# Minibinder substitutions against a mycobacterial PUA domain

This site asks a binder to satisfy several kinds of chemistry at once. Acidic and basic side chains lie among small hydrophobic patches, threonines line a helix, and a strand and its adjoining loop offer backbone groups for hydrogen bonding. The target is a PUA domain-containing protein from a Mycobacterium species, possibly just one domain of it.

Target sequence: MRYAAEAAGSLTLDEGAVRAVVAQRRSLLAAGITTISGRFYAGDVVELRGPDATMVARGVVAYDATELATMMGRSTTDLPGELRRPAVHADDLVAVQPAK

Starting binder, 94 residues: SREELRRRLERYRALRELALSPKSPQIAEGARREKEAAIRRLERVARKMPEGSEARRRVEERIRELREQEVQSAENSLAYLEGMIAKLERELAQ

Modelled complex:
């Protein structure tokens, strides 16, 4: 899903996950998610927000909101094998355009 | 196929086990504490800005957004997961 889609919800990231996604262009892992808001399904576009609620990116989620809610905050090694895919793959991230 | 149904059932059972684990309420409490700390920080920032300024209004809007956030939790997901498990178990019993 591309830029034209309205976001179906949002994920709040811890500071390490913001650096990983924004500065390092890495995939978002469930361990870096602190809050999930809204109702969405795998393939939907969601907002990615830093701890201060500032939107830092948009992304296509690999899981439904209910799945992520059970996975969030857990390291990949603590998840069953088929739940070890990133929450948002690096190729599905879209950086937020600056206001200016 | 029955193989696909079994894989889906296994996945929902694994998610249910995660939701029921002792770590789930700890994760939820940590998230709540982080949200409250973020709100308190933003409130301090807003108080340093001129009343009526656009910058202050933007910070106050962020505070309102955080307070009104409708959140998903492992506890909120349990009823859904149990319903899906029961549905898949019935389908596999046929």
């Amino acid at each position: 899903m591309r830029y034209a889609a309205e976001a179906a919800g949002s994920l709040t990231l811890d500071e390490g996950a913001v650096r990983a996604v924004v500065a390092q262009r890495r995939s978002l892992l469930a361990a870096g998610i602190t809050t999930i808001s809204g109702r969405f399904y795998a393939g939907d576009v969601v907002e990615l927000r830093g701890p201060d609620a500032t939107m830092v990116a948009r992304g296509v989620v690999a899981y439904d909101a209910t799945e992520l809610a059970t996975m969030m905050g857990r390291s990949t090694t603590d998840l069953p094998g088929e739940l070890r895919r990133p929450a948002v793959h690096a190729d599905d991230l879209v950086a937020v355009q600056p206001a200016k | 196929s029955r193989e696909e149904l079994r894989r889906r059932l296994e996945r929902y059972r694994a998610l249910r086990e995660l939701a029921l684990s002792p770590k789930s309420p700890q994760i939820a409490e940590g998230a709540r504490r982080e949200k409250e700390a973020a709100i308190r920080r933003l409130e301090r920032v807003a108080r340093k800005m001129p009343e009526g300024s656009e910058a202050r209004r933007r910070v106050e809007e962020r505070i309102r957004e955080l307070r009104e956030q409708e959140v998903q939790s492992a506890e909120n997901s349990l009823a859904y997961l149990e319903g899906m498990i029961a549905k898949l178990e019935r389908e596999l019993a046929q």

All structures and outcomes here are computed, and none has been verified by measurement. Each variant is made from the running best and compared with it. Substitutions always refer to the binder.

## E34L, A38R and E70S

With E34L, A38R and E70S, predicted affinity declines sharply from that of the starting design. Originally, binder Glu34 and Ala38 in helix 2 only graze target Thr34 and Pro51, while the binder's loop residue Glu70 makes backbone hydrogen bonds with target Ser37 and Gly38. The variant cannot be placed reliably on the target, so no single substitution can be blamed.

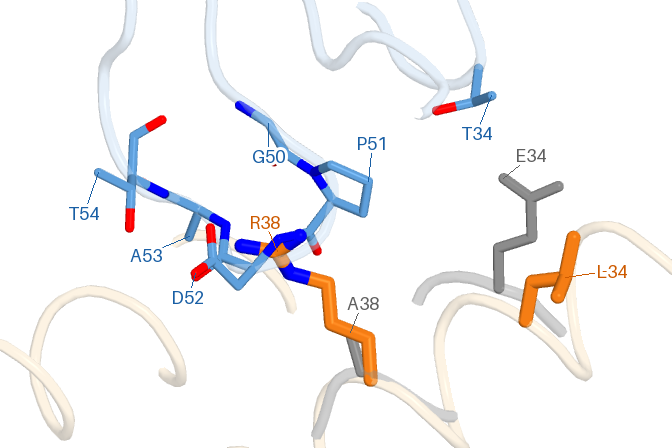
A38R and E34L near target Thr34, Pro51 and Asp52, with the variant laid onto the earlier pose; old side chains are gray, new ones orange and target residues blue. Throughout, dashed lines are the polar contacts of just the one model drawn; only those that persist from model to model count as bonds in the text.

## R11L, A14M and K23R

Once R11L, A14M and K23R are made, the binder is expected to grip more loosely than the running best. In helix 1, Leu11 keeps contact with target Leu83 but cannot replace Arg11's salt bridges to target Glu67 and Glu82. Met14 rests against target Pro80, which alanine only brushes. In helix 2, Arg23 exchanges lysine's salt bridge to target Asp78 for a hydrogen bond to the target's Gly73 backbone. The lost charge pairs plausibly outweigh the added packing.

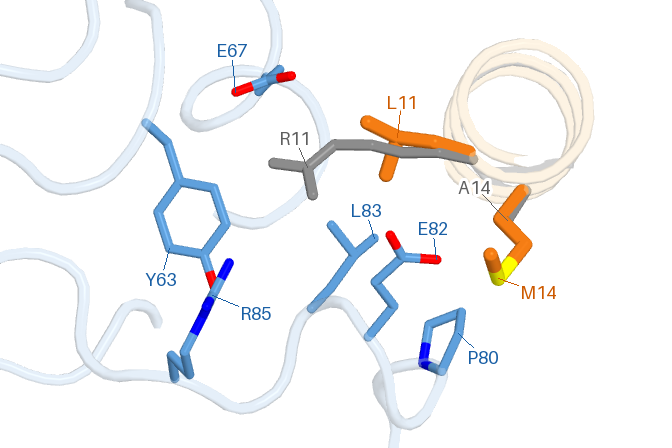
R11L and A14M beside target Glu67, Pro80, Glu82 and Leu83.

## A31I and E34V

If A31I and E34V are introduced, the predicted verdict is impaired binding. Both helix 2 positions start out only skimming target Thr34. Ile31 now lies against target Met72 and Val34 against target Thr34, but binder Gln72 loses its packing on target Ile36 and its hydrogen bond to target Gly38. The extra bulk may come at the expense of the binder loop's fit.

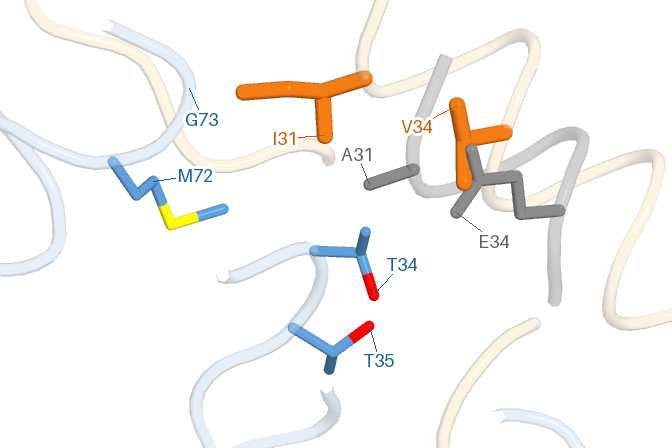
A31I and E34V with target Thr34, Thr35 and Met72.

## E34R and V45R

The predicted outcome of E34R and V45R is a gain in binding, and the variant becomes the running best. Binder Arg34 settles against target Thr34, which glutamate hardly reaches. Also in helix 2, Val45 has no lasting target contact, whereas Arg45 just reaches target Asp52. Better packing or added positive charge near that acid could help, but no salt bridge appears and neither substitution is isolated.

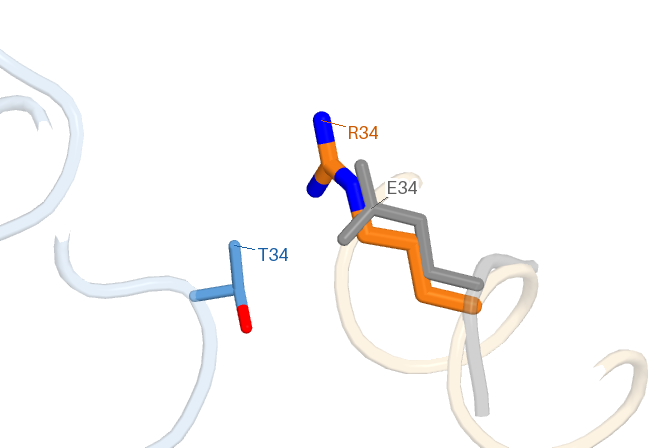
E34R beside target Thr34.

## Q72Y and A74V

Following Q72Y and A74V, the binder is predicted to bind far more weakly. Binder Gln72 pairs backbone to backbone with target Ile36 and hydrogen-bonds to the target's Gly38 backbone. Tyr72 gives up both and leans on target Ala69. In helix 4, Val74 loses alanine's contact with target Thr70, and binder Glu70 also loses its backbone pairing with target Gly38. The rigid ring, the branched valine or both may be too bulky to let the loop lie along the target strand.

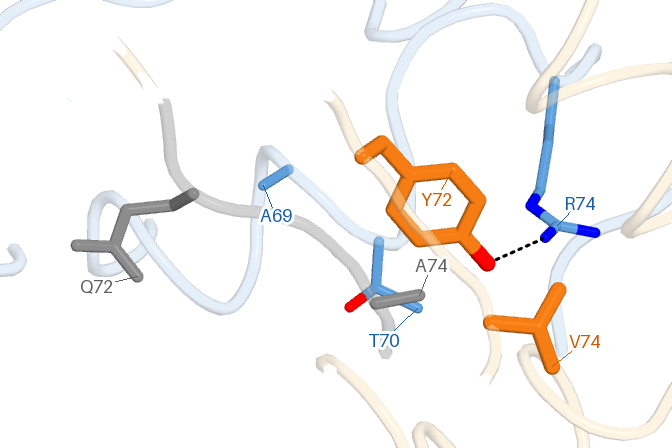
Q72Y and A74V near target Ala69, Thr70 and Arg74, with the old binder laid onto the new pose.

## A14H, A19L and S24D

The A14H, A19L and S24D variant's modelled binding falls far below the running best. Beforehand, binder Ala14 sits against target Pro80, Ala19 grazes target Thr70 and Ser24 hydrogen-bonds to target Arg74. Aspartate could in principle pair with that arginine, but no dependable pose emerges. Crowding where the alanines were is one possible cause.

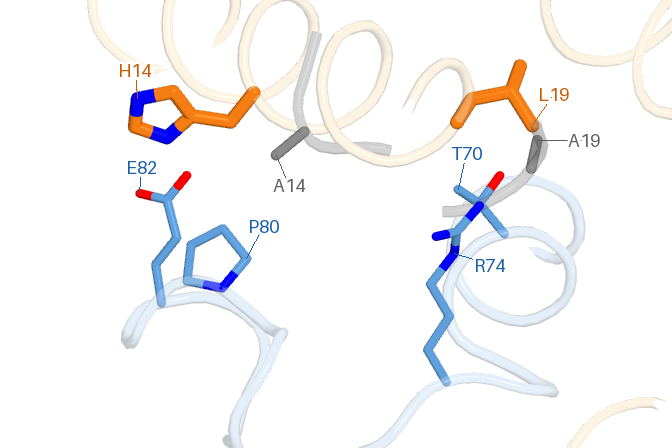
A14H and A19L with target Thr70, Arg74, Pro80 and Glu82.

## S77Q

For S77Q, predicted affinity shows a steep decline from the running best. Binder Ser77, in helix 4, nestles against target Thr66 and hydrogen-bonds to its backbone. With glutamine, the model finds no trustworthy arrangement of the complex. Glutamine can also form hydrogen bonds, so its greater length is the likelier problem.

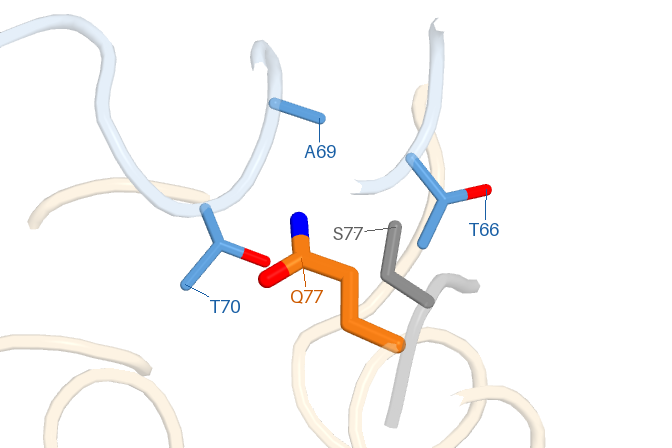
S77Q next to target Thr66, Ala69 and Thr70.

## S77F

Once S77F is made, the expected grip is much looser than that of the running best. Phenylalanine replaces the serine touching target Thr66 with a large ring that has no hydroxyl, and the pose again becomes uncertain. Since polar and nonpolar replacements both fare badly, there seems to be little room between these helices.

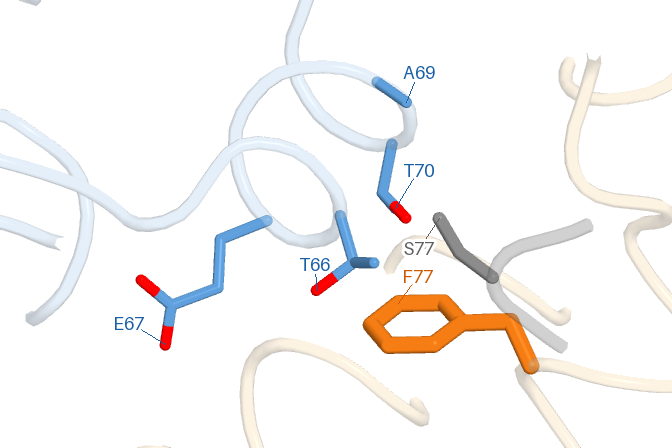
S77F next to target Thr66, Glu67, Ala69 and Thr70.

## Q69E

If Q69E is introduced, the predicted verdict is improvement, and the substitution is carried forward. This binder loop residue keeps its contact with target Ser37 and adds a salt bridge to target Arg49. Glutamate is nearly the same shape as glutamine, so it probably supplies a complementary charge without disturbing the fit. Nearby, binder Gln72 gains packing against target Gly38.

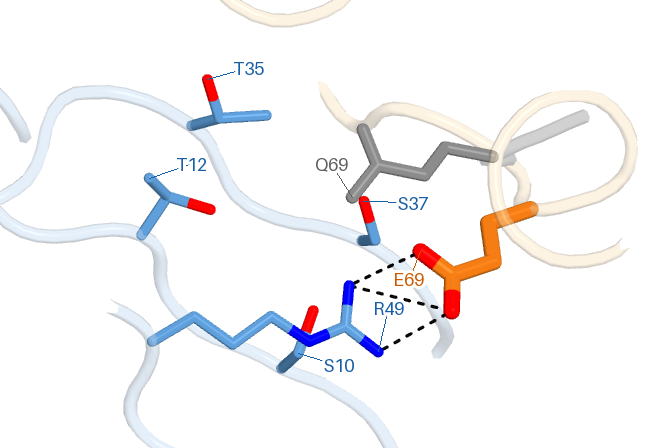
Q69E with target Thr35, Ser37 and Arg49.

## P25K, Q72M and L81I

The computed outcome of P25K, Q72M and L81I is a gain in binding, and all three enter the running best. Binder Met72 keeps glutamine's backbone pairing with target Ile36 and its packing with Ile36 and Gly38. It drops the hydrogen bond to Gly38 but extends to target Arg39, Ala65 and Thr66.

Binder position 25 in helix 2 has no persistent target contact before or after, and position 81 in helix 4 still only brushes target Thr70. A flexible, nonpolar methionine fitting between the target's strand and helix is the most visible explanation, although it is not tested alone. Binder Ser77 loses its hydrogen bond here, which suggests that its small size matters more.

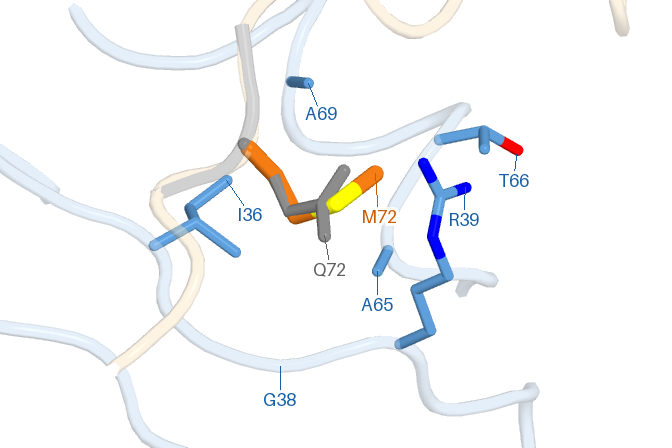
Q72M among target Ile36, Gly38, Arg39, Ala65 and Thr66.

## A19I and V71I

Following A19I and V71I, predicted binding is much weaker. Binder Ile19 in helix 1 presses against target Thr70, and Ile71 in the loop against target Thr35, where the smaller residues make only glancing contact. These contacts do not explain the loss, but they show that added packing need not improve a design.

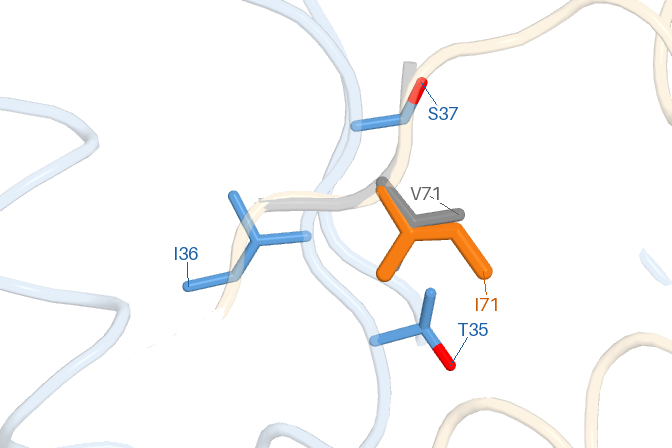
V71I beside target Thr35, Ile36 and Ser37.

## R34E and S77Q

The R34E and S77Q variant is predicted to underperform the running best by a wide margin. Restoring binder Glu34 loosens the contact with target Thr34. Gln77 leaves target Thr66 for Ala69 and a hydrogen bond to Thr70. Meanwhile, binder Met72 loses its pairing with target Ile36, and Glu70 its salt bridge to target Arg39. S77Q is damaging alone, so the reversal's share is unclear.

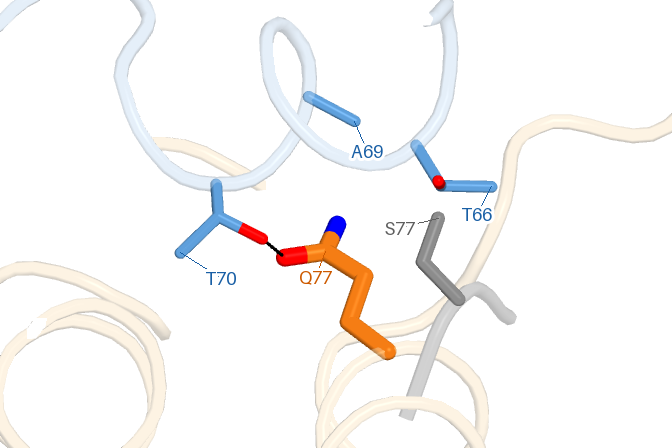
S77Q with target Thr66, Ala69 and Thr70.

## A19V, K23N and R62E

With A19V, K23N and R62E, predicted affinity drops far below the running best. In helix 3, binder Glu62 turns a like-charge approach to target Arg49 into a salt bridge, but forfeits arginine's hydrogen bond to the target's Ala53 backbone. Asn23 hydrogen-bonds to target Arg74 and loses the salt bridge to target Asp78. Val19, like alanine, only skims target Thr70.

The pose shifts, and binder Ser24 lets go of target Arg74. The new charge pair apparently cannot offset these losses.

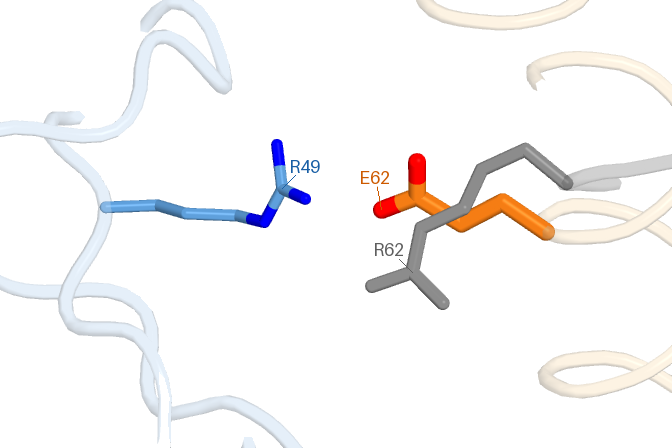
R62E and target Arg49, with the old binder laid onto the new pose.

## L18F

Once L18F is made, the binder is expected to grip far more loosely. Leu18 in binder helix 1 lies against target Thr70 and Arg74, and its backbone hydrogen-bonds to Arg74. Phe18 still touches Arg74 and reaches target Leu79 and Pro80, but loses Thr70 and the hydrogen bond. Binder Ala14 also parts from target Pro80. The ring probably unseats the helix from a surface that leucine fits closely.

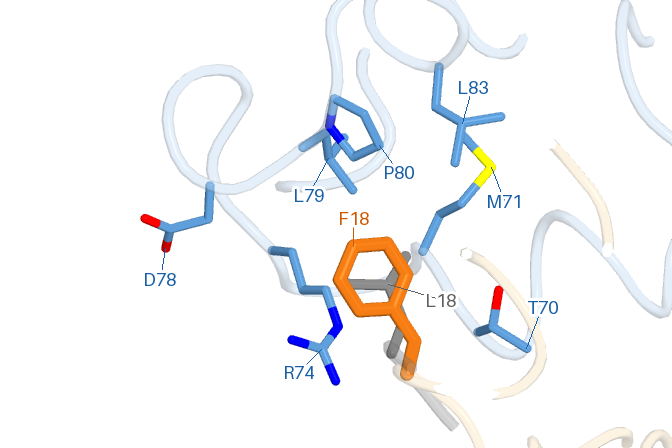
L18F among target Thr70, Arg74, Leu79 and Pro80.

## S77Q in the Glu69 and Met72 background

If S77Q is introduced into the present running best, the predicted verdict is severe impairment. Binder Gln77 gives up serine's contact with target Thr66 and only grazes target Ala69 and Thr70. Binder Glu70 loses its backbone pairing with target Gly38. The serine has no hydrogen bond to lose in this background, which again points to size.

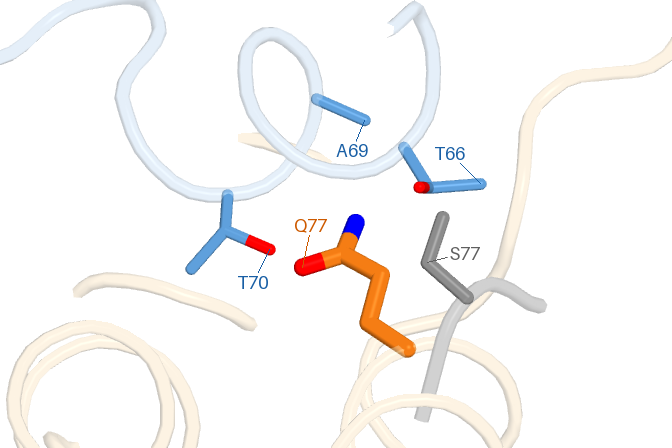
S77Q near target Thr66, Ala69 and Thr70.

## L66V and S77Q

The predicted outcome of L66V and S77Q is a large loss of binding. In binder helix 3, the shorter Val66 retains only a light touch on target Ala53, where leucine packs. Gln77 moves from target Thr66 to Ala69, and binder Glu70 again loses its pairing with target Gly38. S77Q could account for the decline, leaving the effect of L66V unresolved.

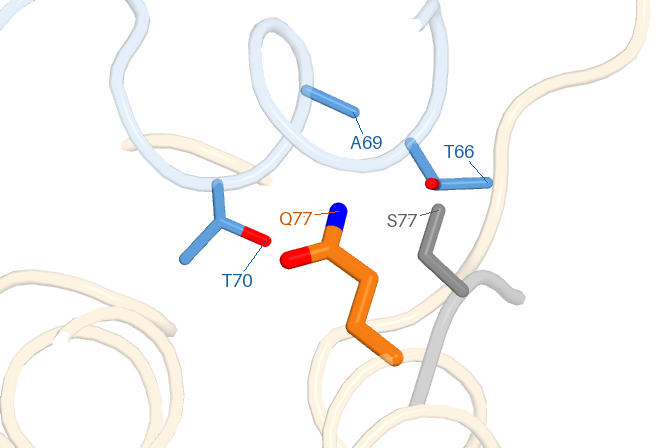
S77Q alongside target Thr66, Ala69 and Thr70.

## The best design

The overall best carries P25K, E34R, V45R, Q69E, Q72M and L81I. It is predicted to bind far better than the starting design, with a confidently modelled interface.

Sequence: SREELRRRLERYRALRELALSPKSKQIAEGARRRKEAAIRRLERRARKMPEGSEARRRVEERIRELREEEVMSAENSLAYIEGMIAKLERELAQ

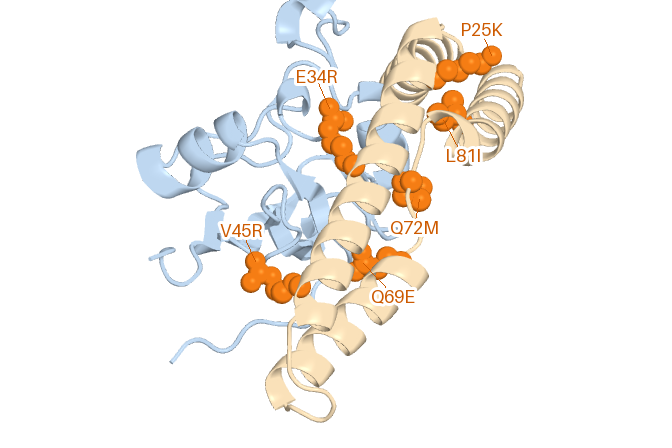
The whole final complex, with the target pale blue, the binder pale orange and side chains that differ from the start as orange spheres.

## What the target wants from a binder

The predictions favor a binder loop that lies along the target strand, with the backbones of positions 70 and 72 paired to target Gly38 and Ile36. They favor glutamate at binder position 69, facing target Arg49, while binder Glu70 pairs with target Arg39. A flexible hydrophobic residue at 72 and arginines at 34 and 45 also look useful, though their support comes from combined substitutions.

Across the site, the favored binder keeps leucine at 18 against target Thr70 and Arg74, with Ser21 and Ser24 hydrogen-bonding to that arginine. Binder Arg11 and Lys23 supply positive charges for target Glu67 and Asp78, and the binder's Leu15, Ile27 and Leu66 add nonpolar packing.

The clearest things to avoid are a large side chain at binder position 77 and phenylalanine at 18. Enlarging binder Ala14, Ala19, Ala31, Val71 or Ala74 also accompanies weaker predicted binding, though none is tested alone. Overall, the predictions favor new contacts that leave the loop's backbone pairing and the hydrogen bonds to target Arg74 intact.